# Nanobody recognition of DndE, one side chain at a time

A phenylalanine on a helix of DndE, a DNA sulfur modification protein from Pseudomonadota, lay at the centre of the site studied here. Around it were other nonpolar helical residues, bordered by glutamates and loops. The binder was a nanobody, and residues are numbered sequentially along each chain rather than by an antibody scheme. All structures and outcomes below were computed, so they are plausible predictions that no measurement has confirmed.

Target sequence: MHYSKLRISADATSKLRSLRQRTGVTPNLLCRMAIMTSLEEGPLGGAAIPDEDGSEFNAYTLTGEYGALIAAFLRFVEEGQEPDPPLEDEILLDRLRGHIHRGVGTLSVRAKSPADILRLVPTSA

Starting nanobody: QLQLVESGGGLVQAGGSMRLSCAASRNISGFFFGWHRQAPGKQRELVAKIIRERPYYADSVKGRFTISRDNTKNTVYLQMNSLKVEDTAVYYCAALTFSETSMYWGQGTQVTVSS

This is the structural model for those sequences.
């Protein structure tokens, strides 16, 4: 999965701002948590592709050194879903954007305090 | 760490059946699992996967293949029926865990379907 920058939805951007205020966690880390939370929920299904009217993240900041692993997770969860287009980089990035959008929504409901965020952090990283 | 070892591959005549096993080195109850295959000269492709207790199948194998798991044996299975020459490939087991943010692959097992 090759990209230099990714724009997220306006709604996700707004929720990330609120999440940062409530938790003290940076938007970059919240986005990584959102990606993993959403992938754990399973494929996006027929969800509409979100807008790109929000914040922009560069690849190093958004995925960092985990880019290849996140791409592998994304392929594992998303491939074989109807319709099943080849998961070329362009489609993978659309799916990544979708998972950020869904995942930020999930975190916005679950994470009301810094303590809630600590429960969501993976222990193996 | 998780180790995955595939077994049960081999030579089978078209129309036959075969069961692949993927033995995991520890408890698998929280993992997502998949079977992929790679034919010579082709890219690795999805065959079947289990995500949150739901099986998913590639269109080419629907109705012929069944993925299942036995958490008491830490093993995932792929039952392959009505085998076709096109099913000839190396079959790989994959496992994914979010609690450890890790993904694992087995070494693969060869399946050869002769006409």
């Amino acid at each position: 999965m090759h990209y230099s920058k990714l724009r997220i939805s306006a709604d996700a951007t707004s929720k990330l701002r609120s999440l940062r205020q409530r938790t003290g966690v940076t938007p970059n880390l919240l986005c990584r948590m959102a990606i993993m939370t959403s992938l754990e929920e399973g494929p996006l299904g027929g969800a509409a592709i979100p807008d790109e009217d929000g914040s922009e993240f560069n690849a190093y900041t958004l995925t960092g050194e985990y880019g290849a692993l996140i791409a592998a997770f994304l392929r594992f969860v998303e491939e074989g879903q109807e319709p099943d287009p080849p998961l070329e980089d362009e489609i993978l990035l659309d799916r990544l954007r979708g998972h950020i959008h869904r995942g930020v929504g999930t975190l916005s409901v679950r994470a009301k305090s810094p303590a809630d965020i600590l429960r969501l952090v993976p222990t193996s990283a | 760490q998780l180790q995955l070892v595939e077994s049960g591959g081999g030579l089978v005549q078209a129309g036959g059946s075969m069961r692949l096993s993927c033995a995991a080195s520890r408890n698998i109850s929280g993992f997502f699992f998949g079977w992929h295959r790679q034919a010579p000269g082709k890219q690795r492709e999805l065959v079947a996967k289990i995500i949150r207790e739901r099986p998913y199948y590639a269109d080419s194998v629907k109705g012929r293949f069944t993925i299942s798991r036995d958490n008491t044996k830490n093993t995932v299975y792929l039952q392959m029926n009505s085998l076709k020459v096109e099913d000839t490939a190396v079959y790989y087991c994959a496992a994914l865990t979010f609690s450890e943010t890790s993904m694992y692959w087995g070494q693969g097992t060869q399946v050869t379907v002769s006409s």

In the starting model, that phenylalanine, Phe76, was met by the nanobody's Phe32 from CDR1 and its Leu96 and Met103 from CDR3. The nanobody's Lys49 hydrogen-bonded to the target backbone nearby, and its His36 to target Glu79. Each variant was made from, and compared with, the parent sequence, meaning the best design up to that point.

## S99M

The S99M swap in CDR3 was predicted to destabilize the complex severely. Ser99 had only grazed target Pro122, Thr123 and Ser124, and with methionine the nanobody could not be placed reliably. There may be little room for a long side chain beside this loop.

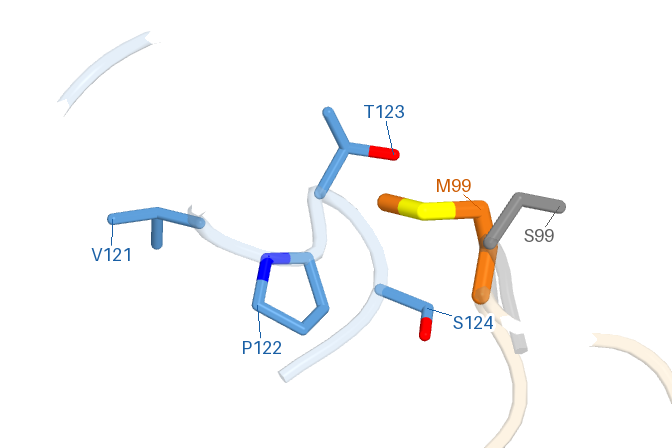
S99M overlaid on the parent's pose, with the old side chain gray, the new one orange and target residues Val121 to Ser124 blue. The close-ups each come from a single predicted structure, whose polar contacts are dashed; the text goes by what most predictions agree on, which may be fewer bonds.

## M103D

With M103D, also in CDR3, the modelled interaction became much weaker. Met103 had rested against target Ala72 and Phe76, whereas the variant had no dependable binding geometry. Burying a carboxylate on this nonpolar surface would probably cost its hydration and offer nothing in return.

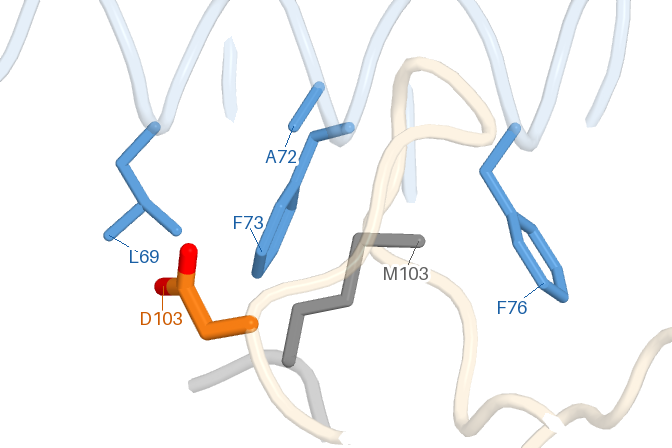
M103D overlaid on the parent's pose, beside target Leu69, Ala72, Phe73 and Phe76.

## M103W

Tryptophan at the same position, M103W, was expected to reduce affinity. The variant's placement was too uncertain to show what replaced methionine's contacts with target Ala72 and Phe76. Hydrophobicity alone was apparently not enough, and the indole may have been too bulky.

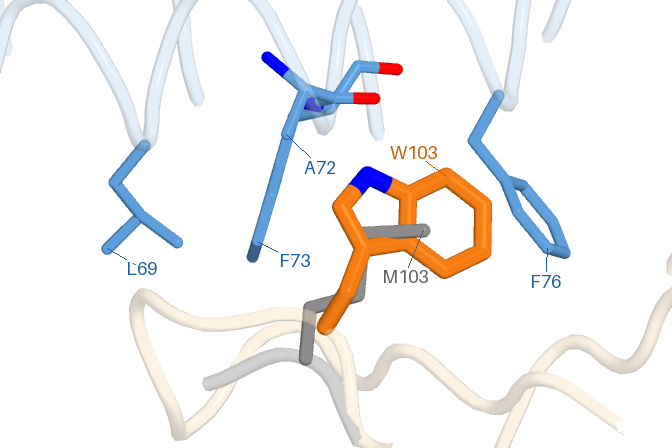
M103W superimposed on the parent's pose, near target Ala72, Phe73 and Phe76.

## F98I

The CDR3 swap F98I strengthened the modelled interaction and entered the parent sequence. Isoleucine touched the same target residues as phenylalanine had: Met36, Leu39, Glu40 and Phe73. Elsewhere, binder Phe32 gained contact with target Val77, and binder Thr101 with target Phe73. The smaller, branched side chain may have let its neighbours settle closer.

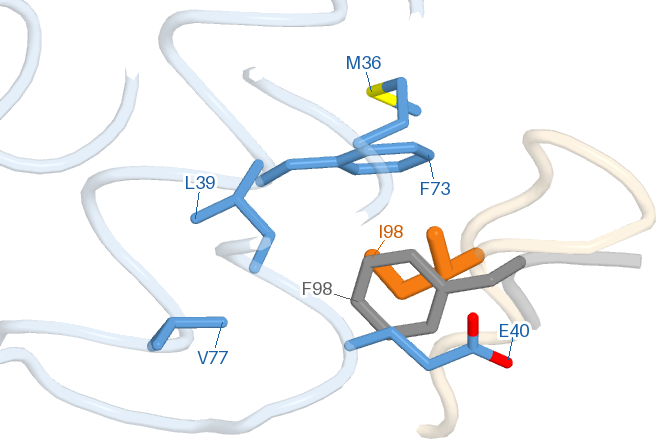
F98I among target Met36, Leu39, Glu40, Phe73 and Val77.

## T101M and M103F

Made together in CDR3, T101M and M103F were predicted to stabilize the complex, and both were carried forward. Thr101 had lain against target Leu69 and Phe73, while the longer methionine reached target Met36, Tyr66 and Leu69. Phe103 kept its predecessor's contacts with target Ala72, Phe73 and Phe76, now setting a ring among rings. Binder His36, Lys49 and Ile51 also closed in on target Phe76. Fuller nonpolar packing is a reasonable explanation, but neither swap can be credited alone.

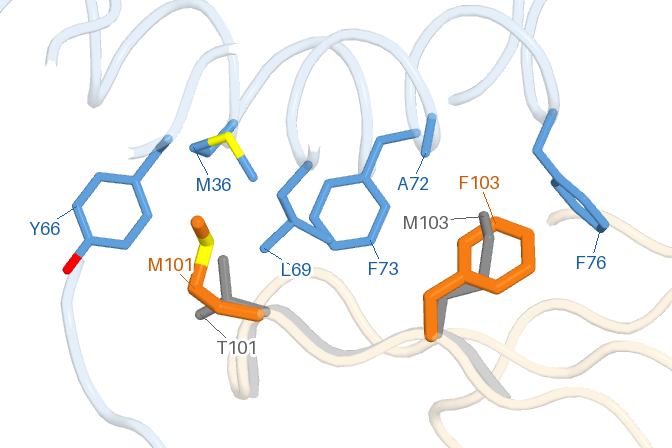
T101M and M103F with target Met36, Tyr66, Leu69, Ala72, Phe73 and Phe76.

## Y56R

Expected affinity fell sharply with Y56R in CDR2. Tyrosine had leaned on target Pro43 and Gln81; arginine made a hydrogen bond to Gln81 but left the proline. Binder Ile51 also lost Pro43, and binder Leu46 lost target Glu79. The lost packing seemingly outweighed both the new bond and relief from a like-charge approach between binder Asp59 and target Glu82.

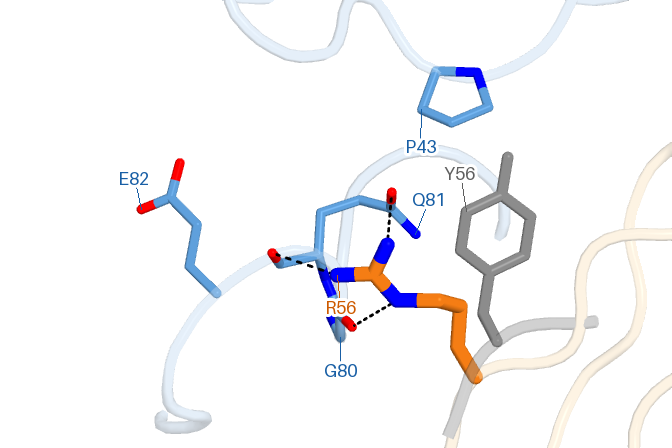
Y56R beside target Pro43, Gly80, Gln81 and Glu82.

## I98W

I98W made the modelled interaction far weaker. Like isoleucine, tryptophan contacted target Met36, Leu39 and Phe73, but it exchanged Glu40 for Ile35 and Ile70. Contacts shifted in CDR2 as well: binder Ile51 and Arg52 came to rest against target Glu40, but Ile51 left target Pro43, and Arg52 lost its hydrogen bond to the Glu40 backbone and its contact with Glu41. The large ring probably wedged between the helices at the expense of the surrounding fit.

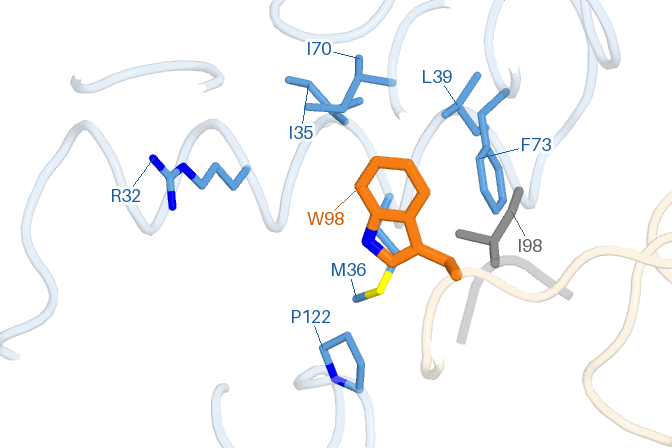
I98W among target Ile35, Met36, Leu39, Ile70 and Phe73.

## F33V

In CDR1, F33V was expected to enhance affinity, and the variant became the parent sequence. Both side chains only skimmed target Phe76, although binder His36 gained packing against target Glu79. Direct contacts did not explain the improvement, which may have come from how the nanobody held neighbouring residues.

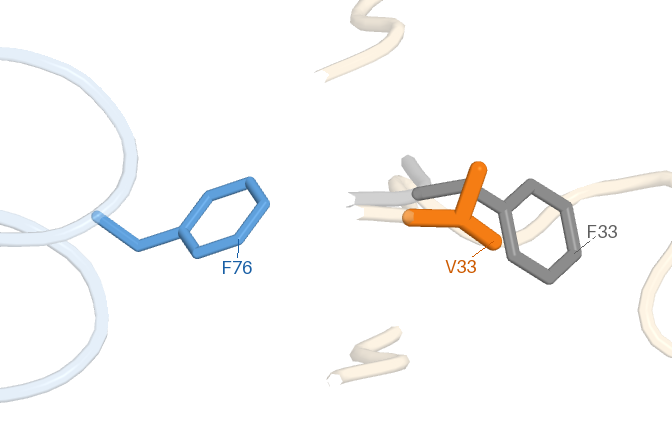
F33V near target Phe76.

## L96Q

A large predicted destabilization followed the CDR3 swap L96Q. Glutamine sat against target Phe73 and Phe76 just as leucine had. The likely difference was chemical, since an amide buried against aromatic rings gives up water without finding good hydrogen-bond partners.

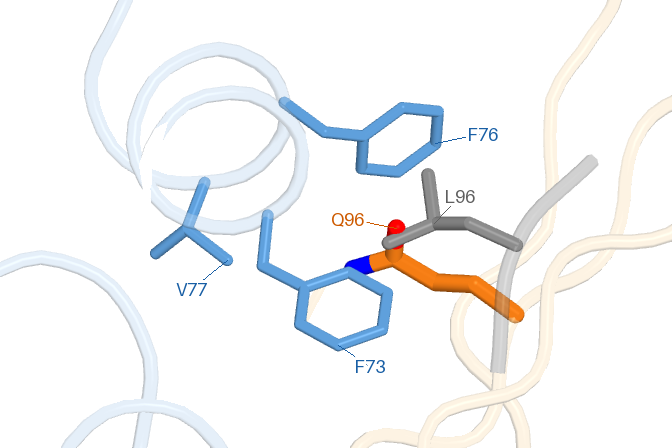
L96Q facing target Phe73, Phe76 and Val77.

## F103Q

The modelled interaction weakened greatly with F103Q. Phenylalanine had nestled against target Ala72, Phe73 and Phe76, all of which glutamine scarcely reached. A flexible polar side chain appeared to be a poor substitute for a flat nonpolar face.

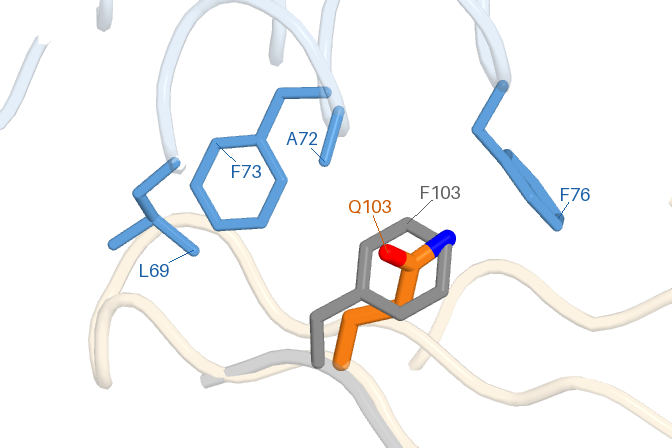
F103Q alongside target Leu69, Ala72, Phe73 and Phe76.

## F103A

Trimming the same side chain, F103A, was expected to reduce affinity steeply. Of the ring's contacts with target Ala72, Phe73 and Phe76, only a faint touch on Phe73 remained. Because alanine adds no polar group, the result suggested that the ring's packing mattered in itself.

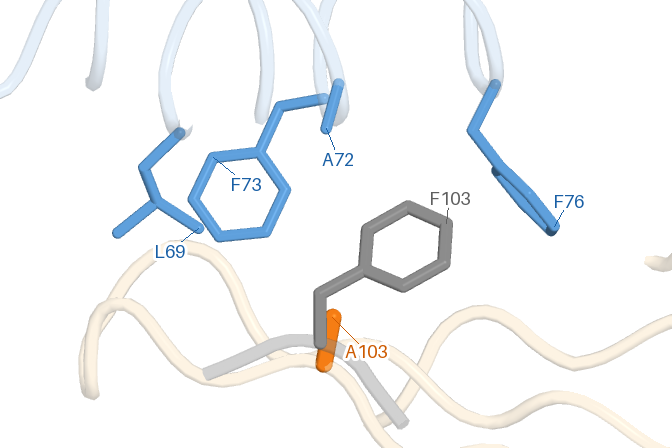
F103A with target Leu69, Ala72, Phe73 and Phe76.

## G34M

G34M in CDR1 was predicted to be strongly destabilizing. Glycine had hardly met target Phe76, whereas methionine pressed against it, and binder Trp105 joined in. However, binder Phe32 and Lys49 lost their packing against that ring, as did binder His36 against target Glu79. The added side chain probably took up space that Phe76 needed to sit among its earlier partners.

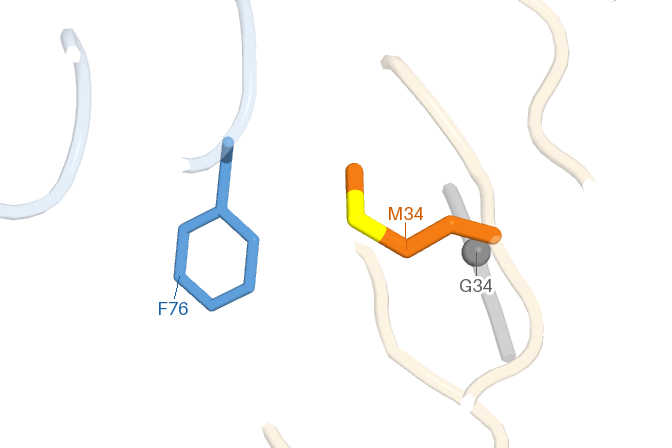
G34M next to target Phe76.

## S102Y

The CDR3 swap S102Y left predicted affinity essentially unchanged and was not kept. Serine had brushed target Phe73 and Ala125, and tyrosine brushed only Phe73. Binder His36 lost its packing against target Glu79 at no evident cost. Position 102 seemed peripheral enough to accept either side chain.

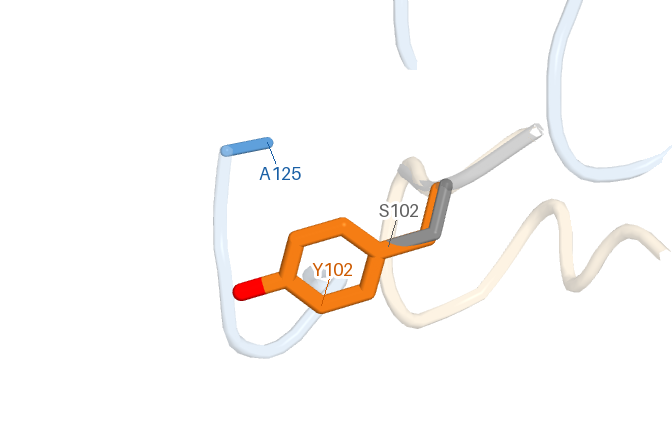
S102Y near target Ala125.

## I51V

With I51V in CDR2, the modelled interaction held about steady, and the parent sequence retained isoleucine. The longer side chain had spanned target Pro43, Phe76 and Val77, while valine reached only Phe76. The outer contacts apparently contributed little.

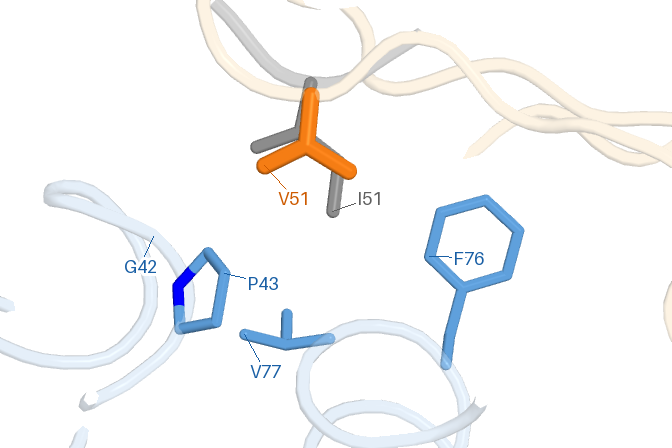
I51V beside target Gly42, Pro43, Phe76 and Val77.

## F103W

F103W was predicted to destabilize the complex. Tryptophan preserved the contacts with target Ala72, Phe73 and Phe76, but the nanobody framework let go of target Glu79: His36 lost its hydrogen bond and packing, and Leu46 its contact. As with M103W, excess bulk was a plausible cause, here perhaps shifting the nanobody on the helix.

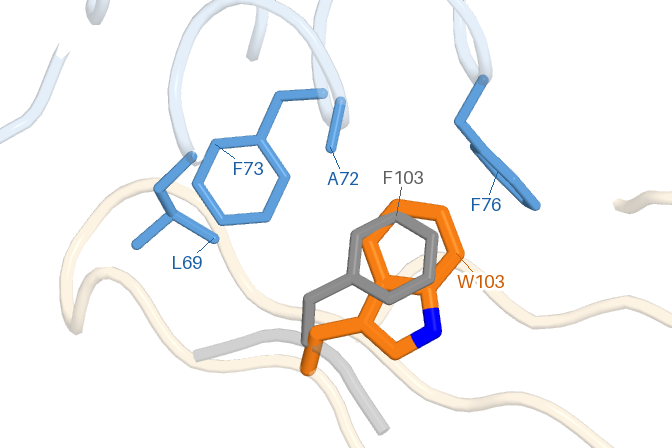
F103W against target Leu69, Ala72, Phe73 and Phe76.

## L96F

L96F gave a much weaker modelled interaction. Phenylalanine met target Phe73 and Phe76, as leucine had, so the contacts alone did not account for the loss. Taken with L96Q, the result implied that both the shape and the nonpolar character of leucine mattered.

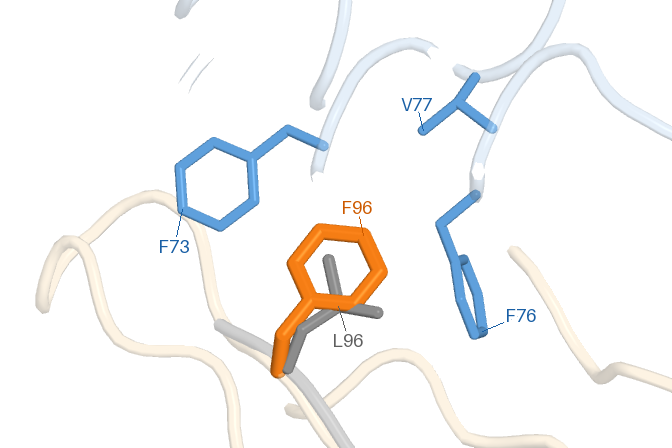
L96F beside target Phe73, Phe76 and Val77.

## F33V, F98I, T101M and M103F combined

The best design of the series carried F33V, F98I, T101M and M103F. Its modelled interaction was far stronger than that of the starting nanobody, and its interface was predicted with confidence.

Final nanobody: QLQLVESGGGLVQAGGSMRLSCAASRNISGFFVGWHRQAPGKQRELVAKIIRERPYYADSVKGRFTISRDNTKNTVYLQMNSLKVEDTAVYYCAALTISEMSFYWGQGTQVTVSS

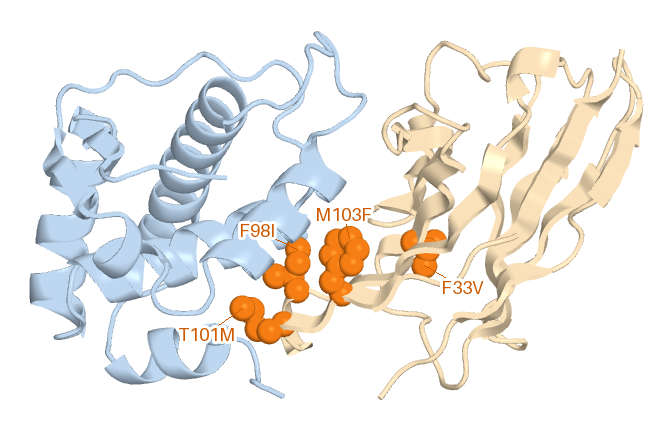
The whole final complex, with DndE pale blue, the nanobody pale orange and the side chains that differ from the start as orange spheres.

## What DndE asks of a binder

The predictions favored closely fitted nonpolar side chains around target Phe73 and Phe76. In CDR3, that meant leucine at 96, compact isoleucine at 98, and phenylalanine at 103 together with methionine at 101, which was never assessed alone. In CDR1, the preferred arrangement had Phe32 against the target, valine at 33 and glycine leaving room at 34.

Around this core, the best model kept hydrogen bonds from binder His36 to target Glu79, and from binder Lys49 and Arg52 to the target backbone, though these positions were not varied. Binder Tyr56 covered target Pro43 and Gln81, and the backbone of binder Ser99 paired with that of target Thr123. Binder positions 51 and 102 tolerated the swaps tried.

The predictions disfavored polar side chains at binder positions 96 and 103, truncation at 103, arginine at 56, and methionine at 34 or 99. They also went against oversized residues in the core, namely phenylalanine at 96 and tryptophan at 98 or 103, even where those residues kept or extended their own contacts.